The target is a SET domain-containing protein.

Target sequence: MEGTRIIEYIGEKVTKTESDRRGLAHLEEAKNEGLGLVYLFELNKRYDLDGNVPENFARHINHSCFPNCESQIKRGRVWIVSVRMIGVGEELSYDYGYDLEHYEEHPCHCGSKKCIGYIVAHRHRKKLRRILTKTRKD

Starting minibinder: QSAVEEIAELIEELANGEDLSEEEKQEIVDRIREIAKEAGYPLQGNFIFNMAKRLAKLEPDPKGGPLVPPDPDKDQ

This is the structural model for those sequences.
Amino acid sequence: MEGTRIIEYIGEKVTKTESDRRGLAHLEEAKNEGLGLVYLFELNKRYDLDGNVPENFARHINHSCFPNCESQIKRGRVWIVSVRMIGVGEELSYDYGYDLEHYEEHPCHCGSKKCIGYIVAHRHRKKLRRILTKTRKD
Amino acid sequence: QSAVEEIAELIEELANGEDLSEEEKQEIVDRIREIAKEAGYPLQGNFIFNMAKRLAKLEPDPKGGPLVPPDPDKDQ
């Protein structure tokens, strides 16, 4: 069902200053343990959401170039909402909305046939494809 | 002399750099990203980049979303 709220991305609302401090404190630990310790979600200009709590199952939802969900921020809460039919056993995913600048730093392994190879917001894919085609030799 | 310490020093330089030009700020942002890349923080780069841009006052409007991917591909 399209447009269904599937799950909430829950966590502690923290100021950008506190979010920065938490993120920096965990950089080395996150490297050693993979990505499992930094679950900061950008909320607005003043706040991030620190989703590093066991009850936040949404923290495990990966990016996809052809997602079945989207994130929606409403009244300071984050909802993962379906954008197409989701089959039984199908993994949830949404577009993380990353900027095009320095796209090389965020490779994408979502497995979609239409995967552009990098984590970038959907609105940037047309420009990114042109960049990738231009740098490809034949 | 750890990568985190080096990044923190550059962050402080941005935070205290009210007289820095746009070019100087961008240079520091670029240096922060290179340190993170060399240190093996590949998926934390978006967090570091966005933080550095915000402190340099180069930040665009926030878009929402996770600042760091949780697992790029746990099925491989």

All structures and effects on binding described here come from computed models of the complex, not from measurements.

The first variant makes three mutations in the binder, Pro66Thr, Val68Trp and Pro72Ile, and comes out behind the starting design in the prediction. In the original loop, Pro66 rests against target Phe41, Tyr94 and Tyr96, Val68 meets target Val38, and Pro72 grazes target Leu35. Tryptophan may be too bulky here, but the variant cannot be placed reliably, so no single mutation takes the blame.

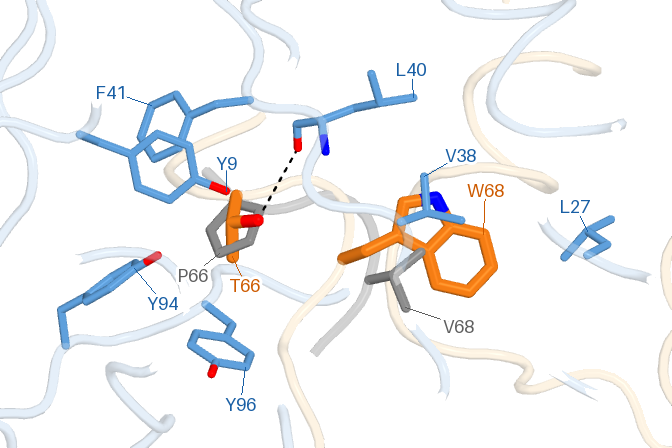
Pro66Thr and Val68Trp near target Val38, Phe41, Tyr94 and Tyr96, with old side chains gray, new ones orange and target residues blue. These views use one predicted model apiece and draw its polar contacts as dashes; a bond that most other predictions lack is treated as absent in the text.

Asn50Arg, Lys74Arg and Asp75Asn together are expected to enhance affinity, and this variant becomes the current lead. On binder helix 3, Asn50 hardly reaches target Asp99, whereas the longer, positive arginine forms salt bridges with target Glu42 and Asp99, although binder Lys63 loses its own bridge to the latter. In the binder's tail, Arg74 turns a glancing contact with target Glu91 into a salt bridge, and position 75, previously free, meets target Asn62 and Ile119. Better pairing with acidic groups plausibly helps, though the credit is shared.

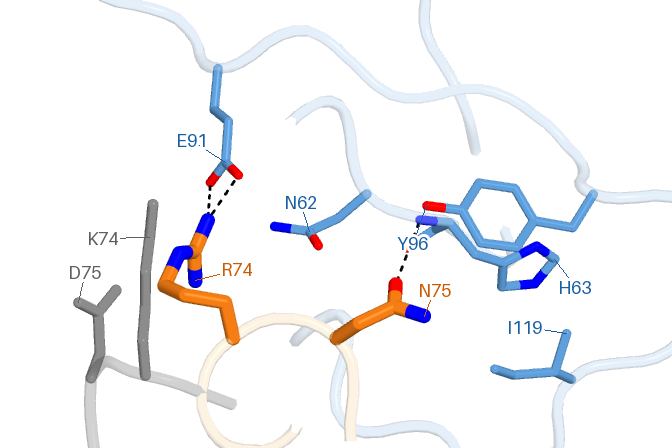
Asp75Asn and Lys74Arg near target Asn62, Glu91 and Ile119, with the old binder superimposed on the new pose.

Combining Lys53Gln, Glu59Arg and Pro62Ala gives a predicted loss. In the current lead, Lys53 pairs with target Glu101, Pro62 lies against target Glu42, Asn44 and Lys45, and Glu59 has no steady partner. The new complex is too uncertain to read, but removing a paired charge and a rigid loop residue could both be costly.

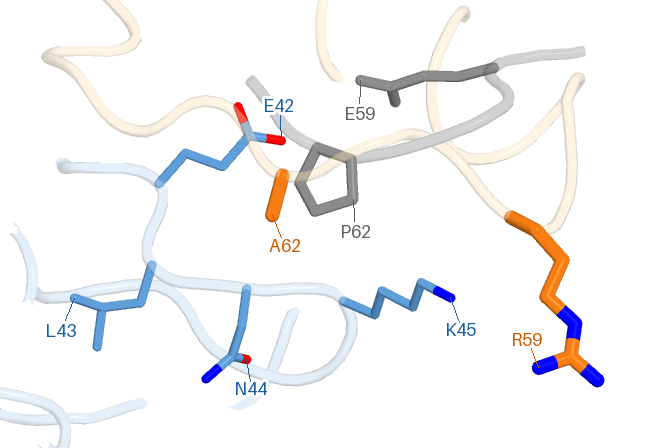
Pro62Ala and Glu59Arg beside target Glu42, Asn44 and Lys45.

With Phe47Met and Arg50Asp, the design falls far behind in the prediction. Binder Phe47 normally covers target Asp20, Gly23 and Leu40, and methionine lacks its flat ring. Aspartate would face the two target acids that Arg50 bridges, so repulsion is a reasonable guess, though there is no dependable model to check it against.

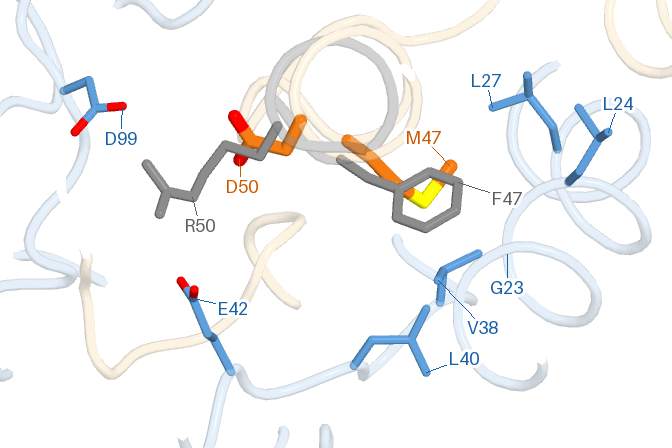
Phe47Met and Arg50Asp with target Gly23, Leu40, Glu42 and Asp99.

Met51Phe with Arg74Pro is expected to reduce affinity sharply. A rigid ring replaces the flexible methionine lying on target Asp20 and Leu24, and proline cannot keep arginine's salt bridge to target Glu91. Either might explain why no convincing binding mode emerges.

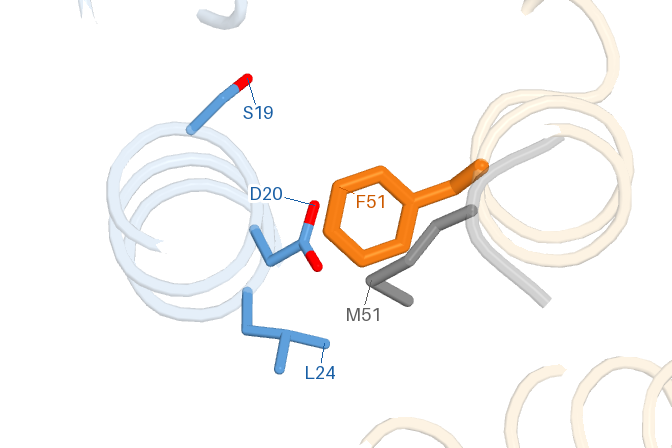
Met51Phe beside target Ser19, Asp20 and Leu24.

The variant carrying Phe49Lys, Pro62Glu and Gly64His shows a large predicted loss. In the current lead, Phe49 leans on target Glu101 and His102, while Pro62 and the Gly64 backbone both engage target Glu42. Glutamate at 62 could repel that acid, but the placement is unreliable and the three effects cannot be separated.

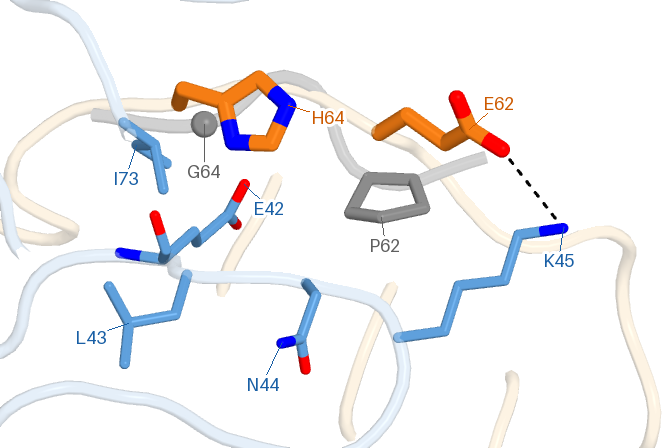
Gly64His and Pro62Glu near target Glu42, Asn44, Lys45 and Ile73.

Asp61Asn, Pro66Ala and Leu67Glu, all in the binder's loop, come out far behind in the prediction. They remove the charge that pairs with target Lys45, shrink the residue facing the target's aromatic cluster, and put an acid where leucine covers target Leu40 and Glu42. Each looks unfavorable, although no trustworthy structure shows the consequences.

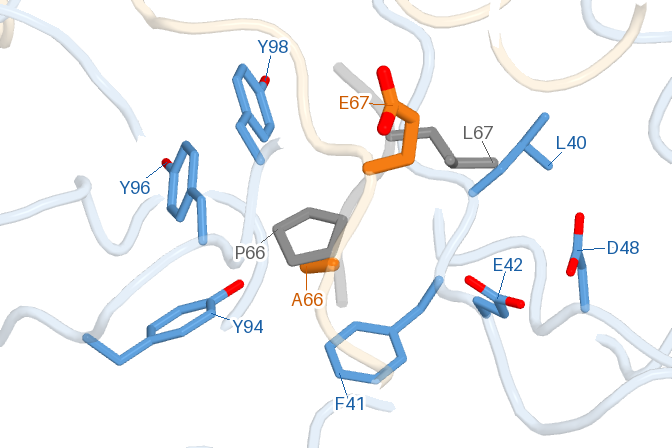
Pro66Ala and Leu67Glu among target Leu40, Phe41, Glu42, Tyr94 and Tyr96.

Glu5Gln leaves predicted affinity about the same and is not kept. Neither side chain at this helix 1 position holds a steady contact with the target. Binder Asn46 loses its contacts with target His106, at no apparent cost.

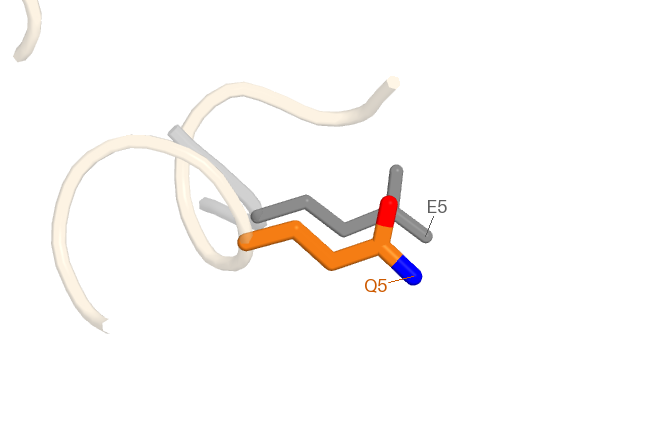
Glu5Gln, with no target residue close enough to draw.

Arg33Ser, Gly64Tyr and Pro66Thr come out about level in the prediction, so the current lead stays. On helix 2, serine still touches target His102 but gives up arginine's hydrogen bond to it and the salt bridge to target Glu105. Tyr64 trades a backbone hydrogen bond to target Glu42 for packing against target Leu43, Asn44 and Ile73, while Thr66 keeps only Tyr96 of the target's aromatic cluster. The new packing may offset the losses, and Pro66Thr is evidently tolerable in this company.

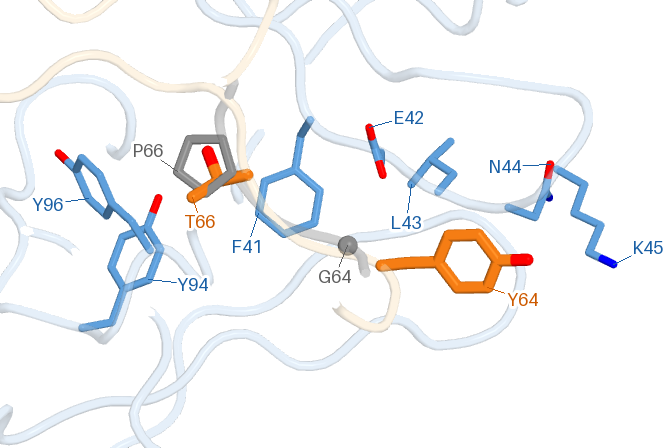
Pro66Thr and Gly64Tyr with target Phe41, Leu43, Asn44 and Tyr96.

A large predicted loss follows from Met51Gln and Pro70Glu. In the current lead, Met51 contacts target Asp20 and Leu24, and Pro70 sits against target His60 and Tyr96. The variant finds no well-defined position, perhaps because polar groups are costly to bury at these spots.

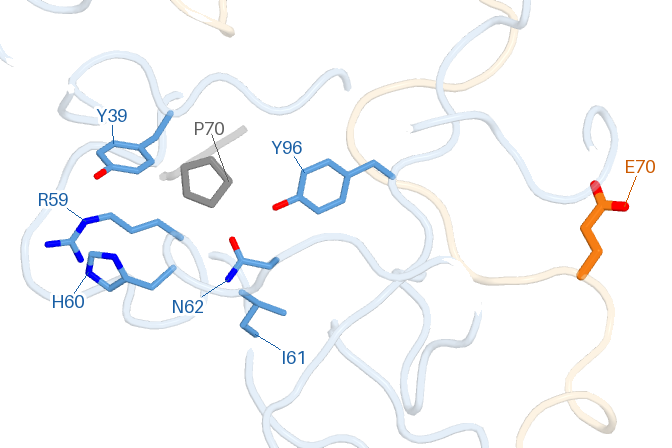
Pro70Glu near target Arg59, His60 and Tyr96, with the variant superimposed on the earlier design's pose.

Val4Lys plus Asp61Trp is expected to reduce affinity. Lysine brings a charge to valine's hydrophobic contact with target Leu27, and tryptophan cannot replace aspartate's salt bridge to target Lys45. Both explanations rest on the old contacts, since the new arrangement is uncertain.

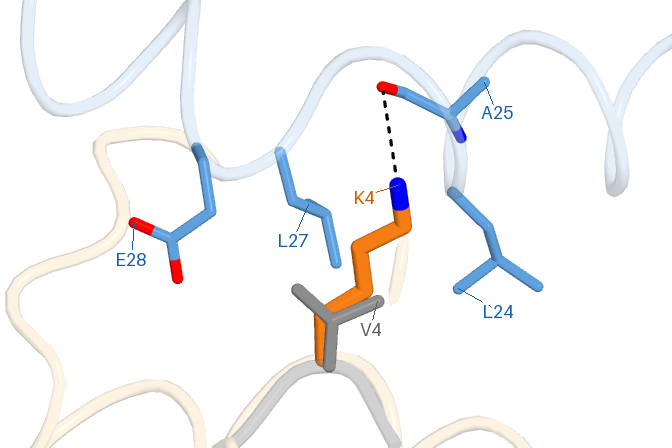
Val4Lys near target Leu24, Leu27 and Glu28.

Phe49Lys with Pro70Ala comes out ahead in the prediction and becomes the current lead. Where phenylalanine only packed, Lys49 donates hydrogen bonds to target His106 and the backbone of target Glu101. Ala70 stays against target His60 and makes a backbone hydrogen bond to target Tyr96, and the binder's Asp71 backbone gains one to target Asn62, while binder Asn46 lets go of target His106. Removing proline may free the backbone for these bonds, though neither mutation is tested alone. The earlier loss involving Phe49Lys now seems more likely due to its companions.

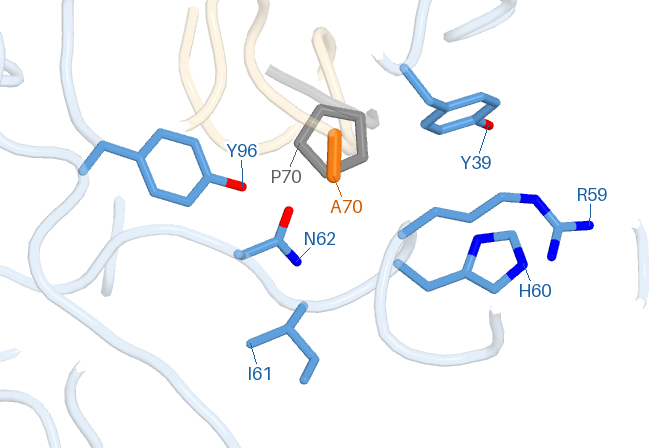
Pro70Ala beside target His60, Asn62 and Tyr96.

Met51Ile on its own brings a predicted loss. Isoleucine keeps the contact with target Asp20 but misses target Leu24, suggesting that methionine's length and flexibility matter. Nearby, binder Gln44 leaves target Leu27, and binder Arg50 shifts from target Asp99 to Asp20 and Asp48, close to the like charge of target Lys16.

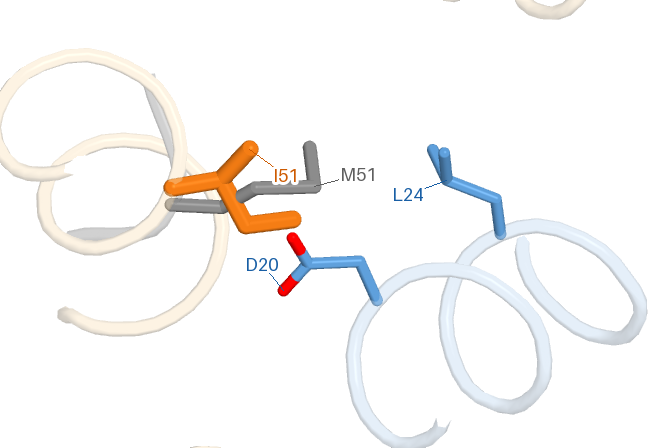
Met51Ile with target Asp20 and Leu24.

Leu43Ala, on helix 3, is expected to enhance affinity and is carried forward. Leucine touches target Ala30, whereas alanine has no steady partner, and backbone hydrogen bonds from binder Pro66 and Val68 to target Tyr98 drop out of this model. The contacts do not explain the gain.

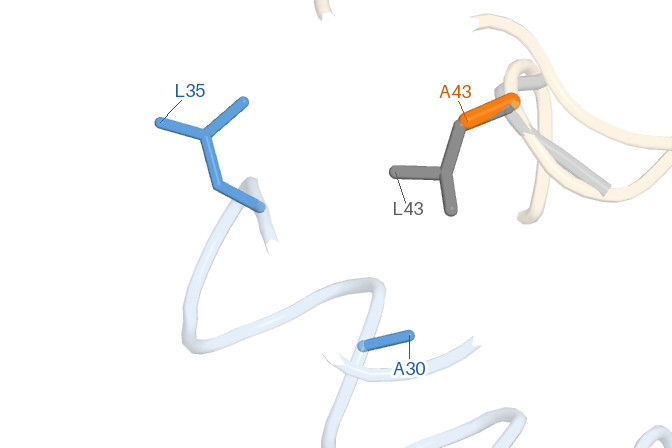
Leu43Ala near target Ala30 and Leu35.

Gly45Trp yields a predicted gain and joins the current lead. Glycine only brushes target His106, but the indole lies against target His102 and Glu105 and hydrogen-bonds to His102. Binder Arg33 gives up its own hydrogen bond to that histidine and adds a salt bridge to target Glu104. Covering this surface seems to outweigh losing binder Ile11's contact with target Leu24 and binder Tyr41's hydrogen bond to target Glu28.

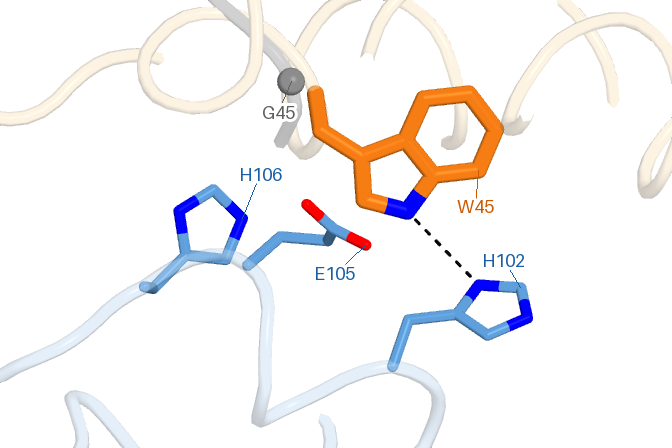
Gly45Trp beside target His102, Glu105 and His106.

Gly64His, now tried alone, comes out behind in the prediction. Histidine reaches target Ile73 but forfeits glycine's backbone hydrogen bond to target Glu42. Binder Arg50 again leaves target Asp99, and binder Met51 slips off target Leu24. Tyrosine lost the same hydrogen bond in a variant that held level, so histidine's narrower packing or these wider shifts may be the difference.

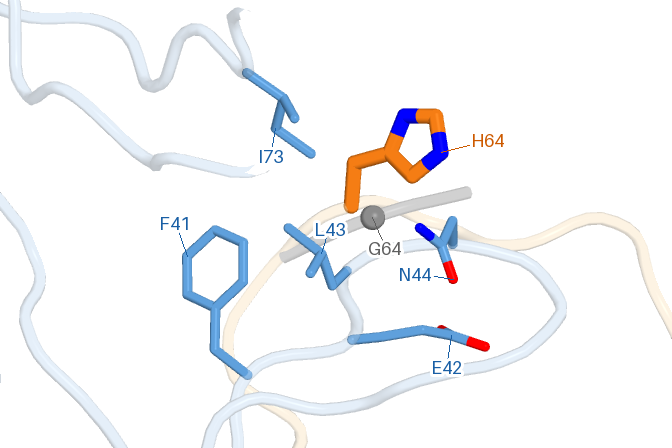
Gly64His near target Glu42, Leu43, Asn44 and Ile73.

The best design is the Gly45Trp variant, which also carries Leu43Ala, Phe49Lys, Asn50Arg, Pro70Ala, Lys74Arg and Asp75Asn. It comes out far ahead of the start in the prediction, with a confidently modelled interface.

Final sequence: QSAVEEIAELIEELANGEDLSEEEKQEIVDRIREIAKEAGYPAQWNFIKRMAKRLAKLEPDPKGGPLVPADPDRNQ

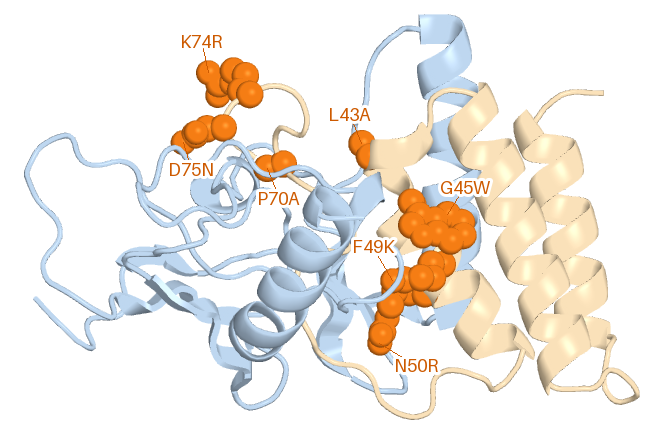
The final complex, with the target pale blue, the binder pale orange and side chains that differ from the start as orange spheres.

The predictions favor a binder that offers positive charges to this target's acids: Arg50 to Glu42 and Asp99, Lys53 to Glu101, Arg54 to Asp20, and Arg33 to Glu104 and Glu105. They also favor hydrophobic cover for the target helix spanning Asp20 to Leu27, supplied by binder Val4, Tyr41, Phe47, Ile48 and a flexible Met51. A large aromatic suits binder position 45, a small residue suits 43, and Lys49 works together with Ala70. Arg74 and Asn75 are less certain, since their contacts do not persist in the final model.

In the binder's loop, the models favor backbone pairing of Gly65 and Leu67 with target Glu42 and Leu40, an acid at 61 for target Lys45, and compact nonpolar residues at 62, 66 and 68 to 70. They argue against isoleucine at 51 and histidine at 64 and, less firmly because those mutations came in combinations, against acids at 50, 62, 67 and 70.